# A minibinder on the helical face of an MmcQ/YjbR protein

The starting design was a 65-residue minibinder that laid its second helix against an MmcQ/YjbR family DNA-binding protein from the Terrabacteria group. All structures here were modeled rather than measured, so every effect on binding is a prediction.

Target sequence: MTNTDDVERIALSFPETVHEDTGFRVRQKGFCWYYAEKVPGQKGRTLHDDVLAIRVANEDEKQALIAADPTKFFTDDHYRGFPAILVRLPALDTVELAELIEDAWRIQAPKTLVKAFDLARTLS

Starting binder: QNVDMSDLYGWTPEEARNALRRLKELLAESDSPDDRSKYVRYISRVRRRLKEFVENGEDPAALKQ

Predicted structure:
């Protein structure tokens, strides 16, 4: 079971990550952010801090995750065709969350930054 | 039989291709949602690593396919 404290701790552990608005960015590219639901009949959107949107490699990965475990992973019409997965934080453990956030950071971070991160990890 | 993902970024392209094959087998054999989602994530990681080899010119065999 994970929550917003786990998200913040994990996301900010990656180089050059900042918390802005409802999400986390590396060099101005968002890689995870809290879900803002459009509710029919209401103005604006409802923020769910127990659901995290996480950048994934592509639509195929998104659909494969949902098929593997729809209790953890879902999407909505807003995200149709966009390579991000919605994740129910209470259904995750911290290992799974950390792996998802790292992959998202690697997708969005500049390649030179990712290479520096990998080098630092091998020297430790 | 498992795949040790901790060494991913030290693998050669051939080791990564072997891991991808094994992960696809593990996914196909998997009975639990937790294992299936794990293997989906790991497959995506290895595919991204393989793409990096090609982009960096580190896998000439893949460029000839």
């Amino acid at each position: 079971m994970t929550n917003t404290d786990d998200v913040e701790r994990i996301a900010l552990s990656f180089p050059e990550t900042v918390h802005e608005d409802t999400g986390f960015r590396v060099r101005q590219k968002g890689f995870c952010w809290y879900y803002a639901e459009k509710v029919p009949g209401q103005k604006g959107r409802t923020l769910h801090d127990d659901v995290l949107a996480i950048r994934v490699a592509n639509e195929d990965e998104k659909q494969a995750l949902i098929a593997a475990d729809p209790t953890k992973f879902f999407t909505d019409d807003h995200y149709r065709g966009f390579p991000a997965i919605l994740v129910r934080l209470p259904a995750l453990d911290t290992v799974e969350l950390a792996e998802l956030i790292e992959d998202a950071w690697r997708i969005q971070a500049p390649k030179t930054l990712v290479k520096a991160f990998d080098l630092a990890r091998t020297l430790s | 039989q498992n795949v040790d993902m901790s060494d991913l970024y030290g693998w050669t392209p051939e080791e990564a291709r072997n891991a991808l094959r094994r992960l696809k087998e593990l996914l196909a054999e998997s009975d639990s949602p937790d294992d299936r989602s794990k293997y989906v994530r790991y497959i995506s990681r290895v595919r991204r690593r393989l793409k990096e080899f090609v982009e960096n010119g580190e896998d000439p065999a893949a460029l000839k396919q």

At the front of that helix, binder P33, D34 and R36 met target D69, K72 and A68, respectively. Midway along, binder V40 and R41 covered a nonpolar patch formed by target A64, L65 and L100. Binder R41, Y42, S44, R45 and R48 engaged the target's acidic E61, E99 and D103. Farther out, binder E55 paired with target K111, and Y9, in a binder loop, lay against target R106 and D118.

Each mutant was built on the running best and compared with it. Substitutions always refer to the binder.

## The front of the second helix

The mutant combining P33S and D34E had weaker predicted binding. Proline had rested on target D69, whereas serine only grazed A68. Glutamate kept the negative charge but lost the salt bridge to target K72, so charge alone apparently did not secure that pairing.

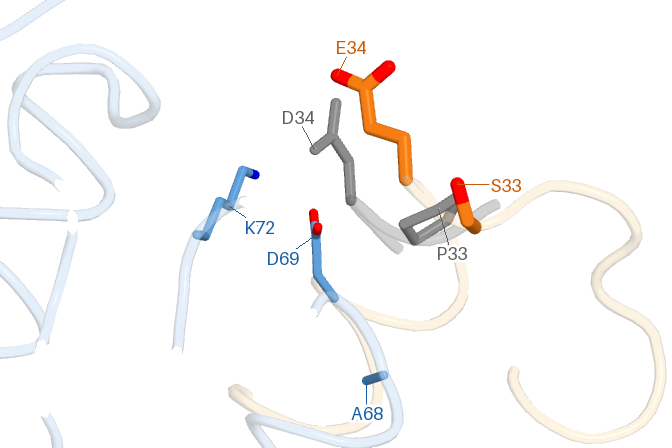
D34E and P33S beside target A68, D69 and K72, with old side chains gray, new ones orange and target residues blue. Here and below, any dashes link polar atoms that lie close in one sampled model; only those that persist from model to model count as bonds in the text.

With R36Q and S37G, computed binding went down. Glutamine lost the arginine's contact with target A68, and the binder shifted, pulling P33 off target D69. Serine 37 had touched the target only lightly, but flexible glycine may have loosened the helix.

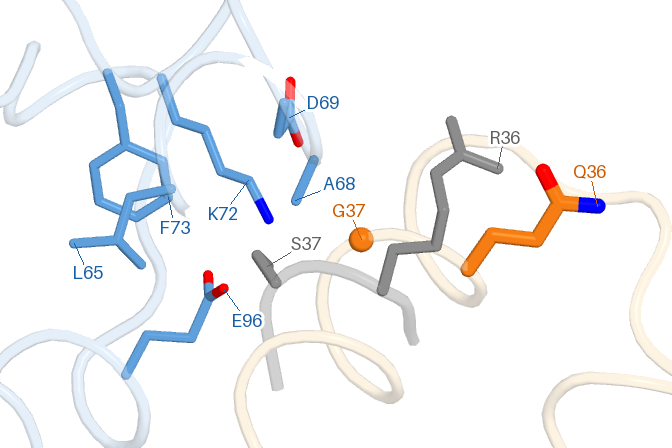
S37G and R36Q near target L65, A68, D69 and K72.

## The acidic center and its margins

Y42L, R45Q and N56Y together were predicted to weaken binding greatly. No reliable bound arrangement emerged. Leucine could not reproduce Y42's hydrogen bond to target E99, and neutral glutamine could not replace R45's salt bridge to target D103. Those losses seemed likelier causes than the change at N56, which had merely brushed target K115.

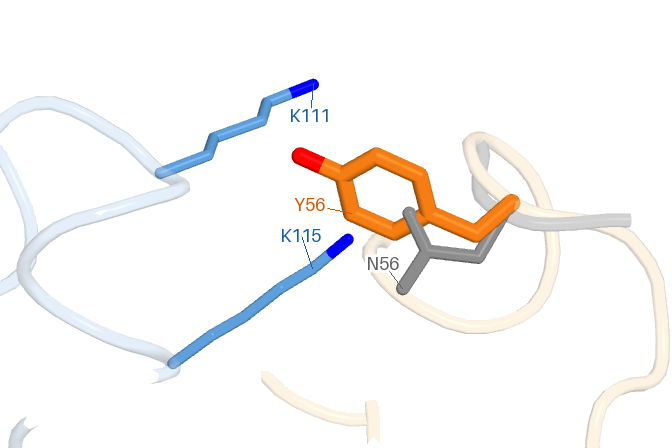
N56Y overlaid on the earlier pose, near target K111 and K115.

Predicted binding was also far weaker with R41K and S44Y. The complex could not be modeled with confidence. R41 had paired with target E99 while lying on L100, and lysine offered the same charge with less reach. Tyrosine may also have been too bulky where a small serine had hydrogen-bonded to target E61.

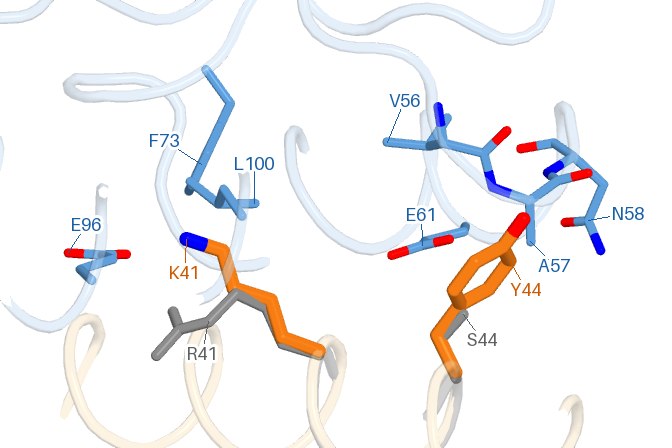
S44Y and R41K overlaid on the earlier pose, near target A57, E61, E96 and L100.

Computed binding went up with R22E and D34T. Aspartate 34 had formed a salt bridge with target K72 but sat close to the negative D69. Threonine hydrogen-bonded to K72 without that repulsion, a plausible source of the gain. Position 22, in the first helix, had no lasting target contact in either form, though an indirect contribution remained possible. This mutant became the running best.

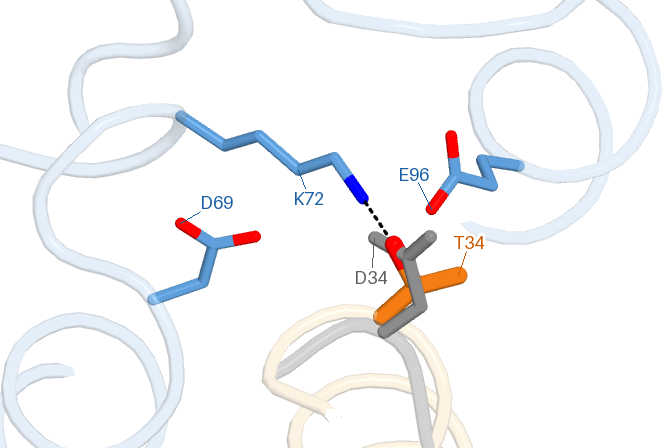
D34T beside target D69, K72 and E96.

K64A was predicted to be tolerated, with essentially no change. Neither lysine nor alanine engaged the target from this loop near the binder's C terminus. The substitution was not kept.

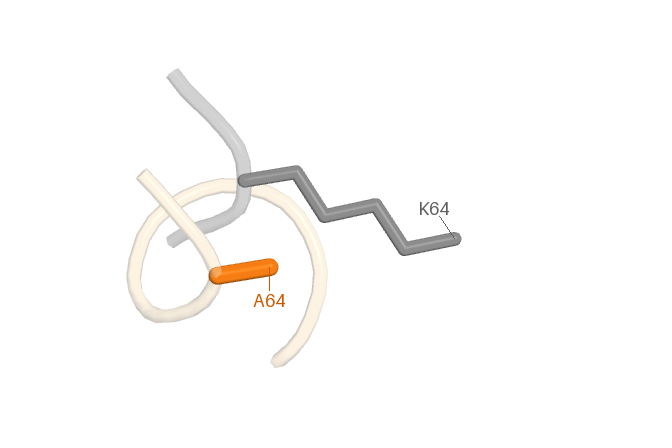
K64A, with no target residue close enough to be drawn.

The pair V40P and R45K was predicted to be severely damaging. The binder had no dependable placement. Valine had covered target A64 and L65, and proline, lacking a backbone NH, probably disrupted the helix there. R45 had both paired with target D103 and hydrogen-bonded to the backbone of E99, a double role better suited to arginine's broad guanidinium group than to lysine's amine.

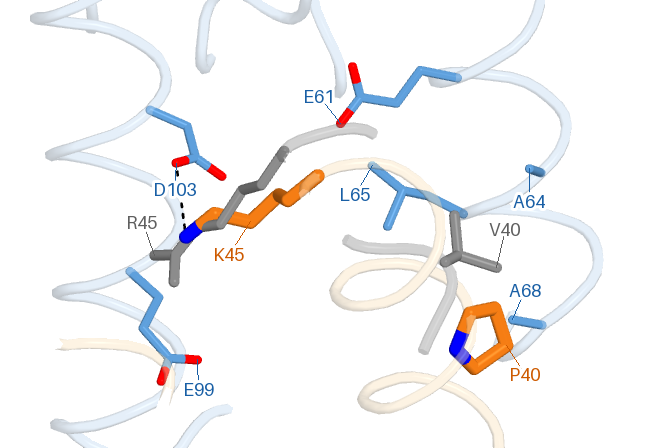
R45K and V40P near target A64, L65, E99 and D103.

## The flanks of the interface

Y9F with N18A left computed binding about level. Phenylalanine gave up the hydrogen bond to target R106 but still lay against R106 and D118, suggesting that the hydroxyl was dispensable. Position 18 stayed clear of the target, and neither substitution was carried forward.

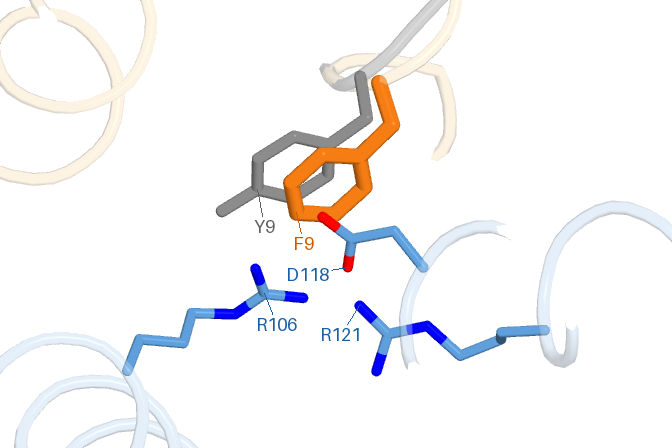
Y9F beside target R106, D118 and R121.

T34A and R36A made predicted binding much weaker. Alanine 34 could not hydrogen-bond to target K72, alanine 36 hardly reached target A68, and binder S37 lost its contact with target F73. New salt bridges, from binder R41 to target E96 and from binder E52 to target R106, evidently did not compensate. Because both alanines were uncharged and small, the helix front probably lacked both a polar anchor and sufficient reach.

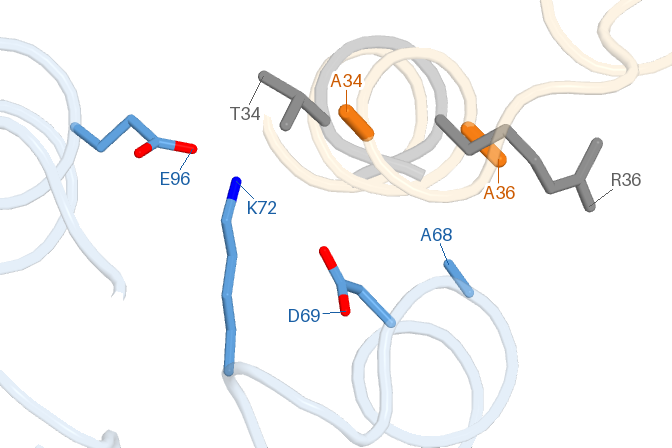
T34A and R36A near target A68, D69 and K72.

## The nonpolar patch and its surroundings

Computed binding fell steeply with R36Y and R41Q. No convincing complex was obtained. A rigid ring replaced the flexible chain that had rested on target A68, while position 41 lost the charge that had paired with target E99. The two effects could not be separated here.

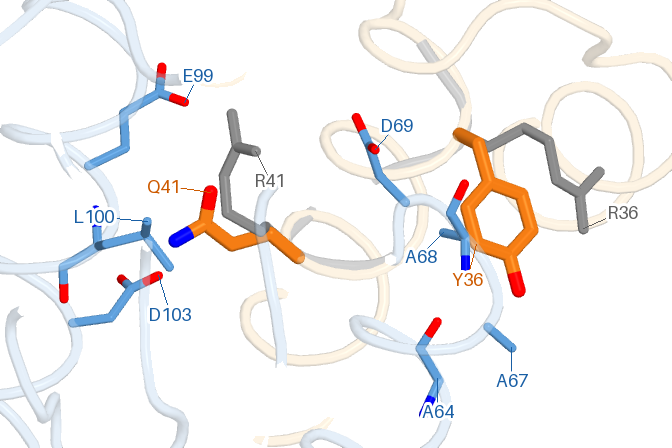
R41Q and R36Y overlaid on the earlier pose, near target A68, E99 and L100.

R41L alone was predicted to weaken binding drastically. Again the binder lacked a credible placement. Arginine had laid its chain across target L65 and L100 and ended in a salt bridge with E99. Leucine suited the nonpolar neighbors but offered the glutamate nothing, so hydrophobicity by itself seemed insufficient.

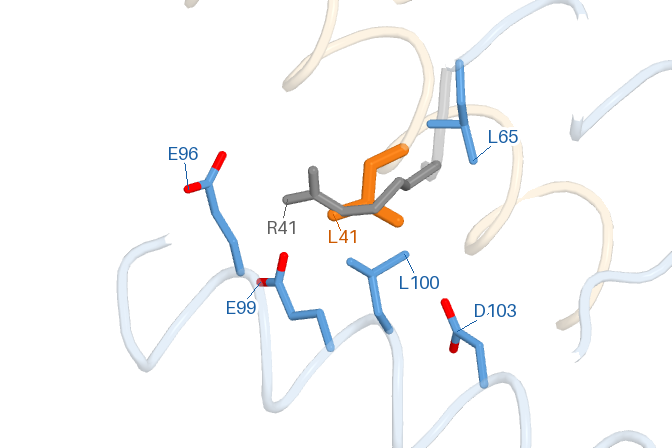
R41L among target L65, E99, L100 and D103.

Predicted binding was stronger with M5Y. Neither methionine nor tyrosine held a steady target contact at this loop position, so direct contacts did not explain the gain. Nearby, binder D7 acquired a salt bridge to target R121 while approaching the like-charged D118, and binder Y9 gained contact with target T122 and stopped resting on R106. Tyrosine may therefore have helped by rearranging the loop. It joined the running best.

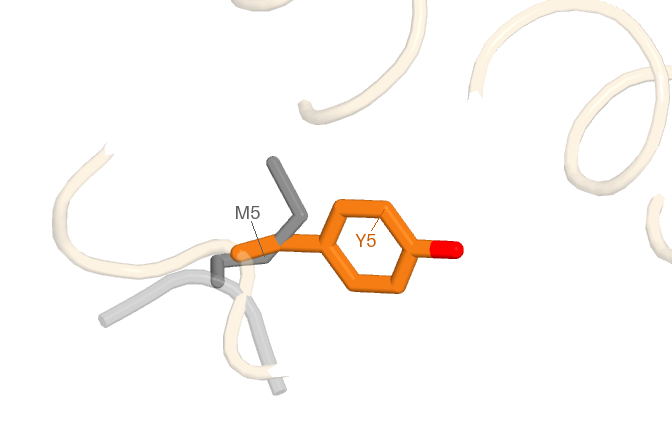
M5Y, with no target residue near enough to be shown.

Combining P33Y, V40Y and R45Y sent computed binding sharply down. The modeled complex was unreliable. Large rings replaced compact residues that had fitted against target D69, A64 and L65, possibly crowding the interface. Tyrosine 45 also lacked the charge needed for a salt bridge to target D103.

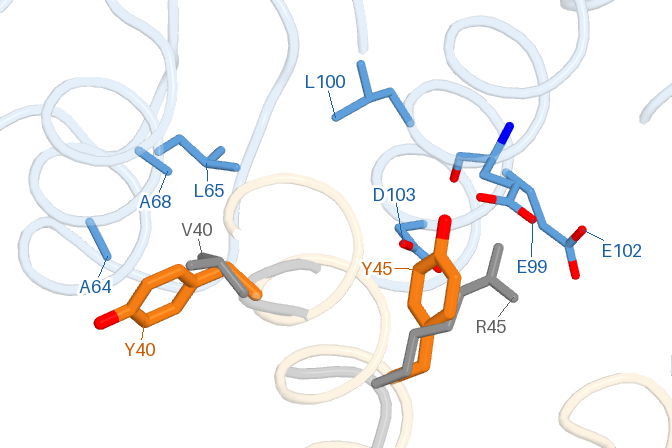
V40Y and R45Y overlaid on the earlier pose, near target A64, L65, E99 and D103.

On its own, R41Q was predicted to be highly damaging. No trustworthy binding position was found. Glutamine was polar, but shorter than arginine and uncharged, making it a poor candidate to span target L100 and E99. Taken with R41L, this suggested that the site needed length and positive charge together.

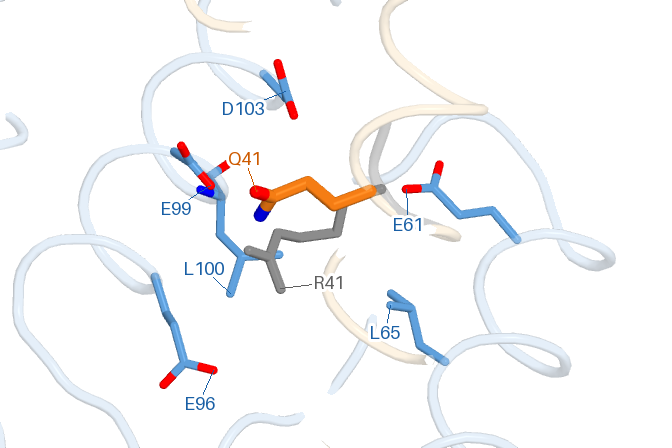
R41Q overlaid on the earlier pose, near target L65, E99 and L100.

## Around target D103 and E61

The mutant carrying P33E, Y42F and R48L had far weaker predicted binding. Its placement was uncertain. Glutamate put a negative charge where proline had touched target D69, phenylalanine removed the hydroxyl that bonded to target E99, and leucine removed a salt bridge to target D103. Each change plausibly suited this acidic surface poorly, but none was isolated.

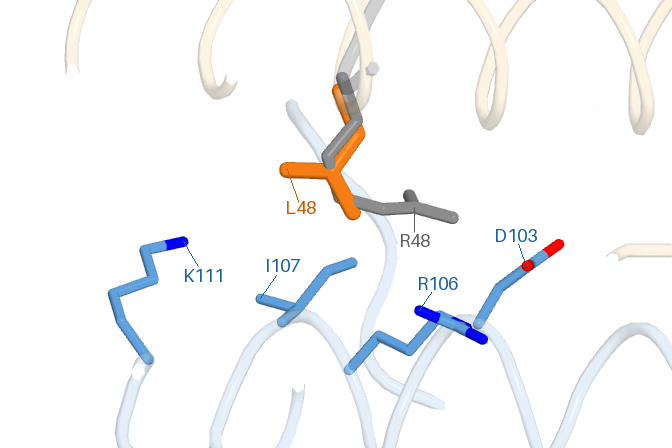
R48L overlaid on the earlier pose, near target D103, R106, I107 and K111.

D7N, S44A and L63P were together predicted to be tolerated, without a clear gain or loss. Asparagine 7 still touched target R121, giving up both the salt bridge and the repulsion from D118, which may have balanced out. Alanine 44 stayed against target E61 without serine's hydrogen bond, and position 63 remained off the interface. The running best was unchanged.

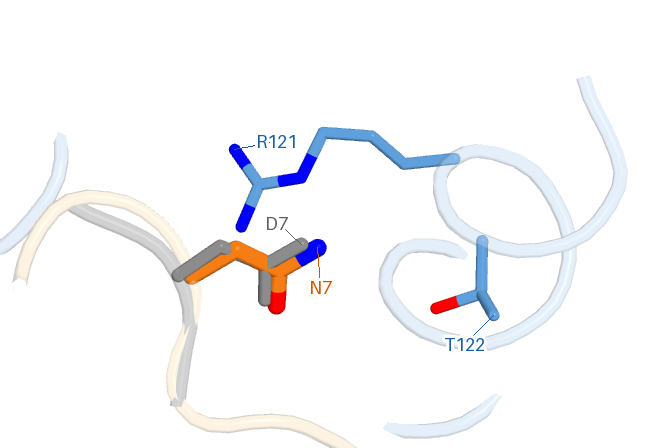
D7N beside target R121 and T122.

W11K, S44A and R49D were predicted to strengthen binding. Alanine 44 again rested on target E61, while positions 11 and 49 made no lasting target contact before or after. Binder Y5 now settled against target E99 and E102 and hydrogen-bonded to D103, as binder D7 left target D118 and R121. That repositioning may explain the gain, although no single substitution could be credited. All three were carried forward.

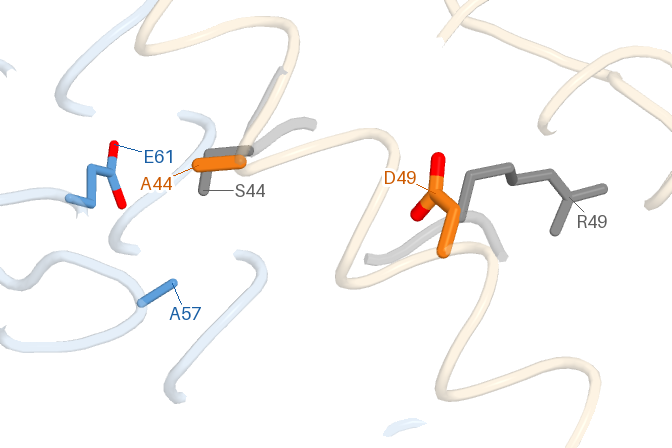
S44A and R49D, with target A57 and E61.

## What this surface favors

That last mutant was the overall best. It carried M5Y, W11K, R22E, D34T, S44A and R49D, and had a confidently modeled interface and far stronger predicted binding than the start.

Final binder: QNVDYSDLYGKTPEEARNALRELKELLAESDSPTDRSKYVRYIARVRRDLKEFVENGEDPAALKQ

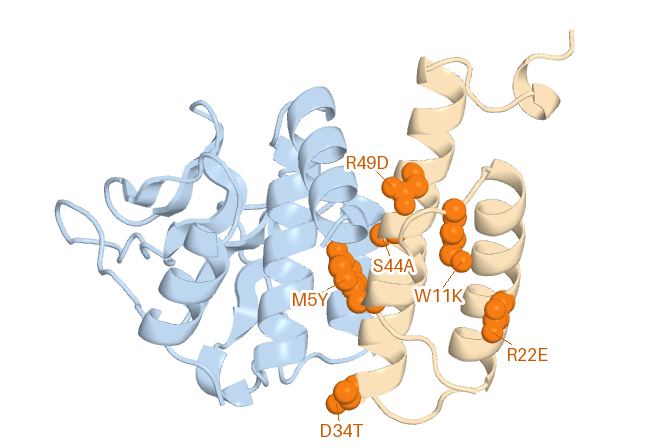
The final complex, with the target pale blue, the binder pale orange and side chains that differ from the start as orange spheres.

The predictions most clearly favored arginine at binder position 41, reaching across target L65 and L100 to E99. They also supported keeping Y42 to hydrogen-bond with target E99, R45 to pair with D103, and R48, which finally lay on target A57 and I107. Those three were changed only in combinations, so their individual importance was less certain.

Around this core, the models favored compact residues: P33 against target D69, V40 on A64 and L65, and alanine or serine at 44 beside E61. A neutral hydrogen-bonding residue at 34 suited target K72. In the binder's loop, tyrosine at 5 was predicted to help, and either tyrosine or phenylalanine served at 9.

The predictions argued above all against replacing R41. More tentatively, they disfavored negative charge near target D69, bulky rings at binder positions 40 and 44, proline or glycine within the contact helix, and trimming positions 34 and 36 to alanine together.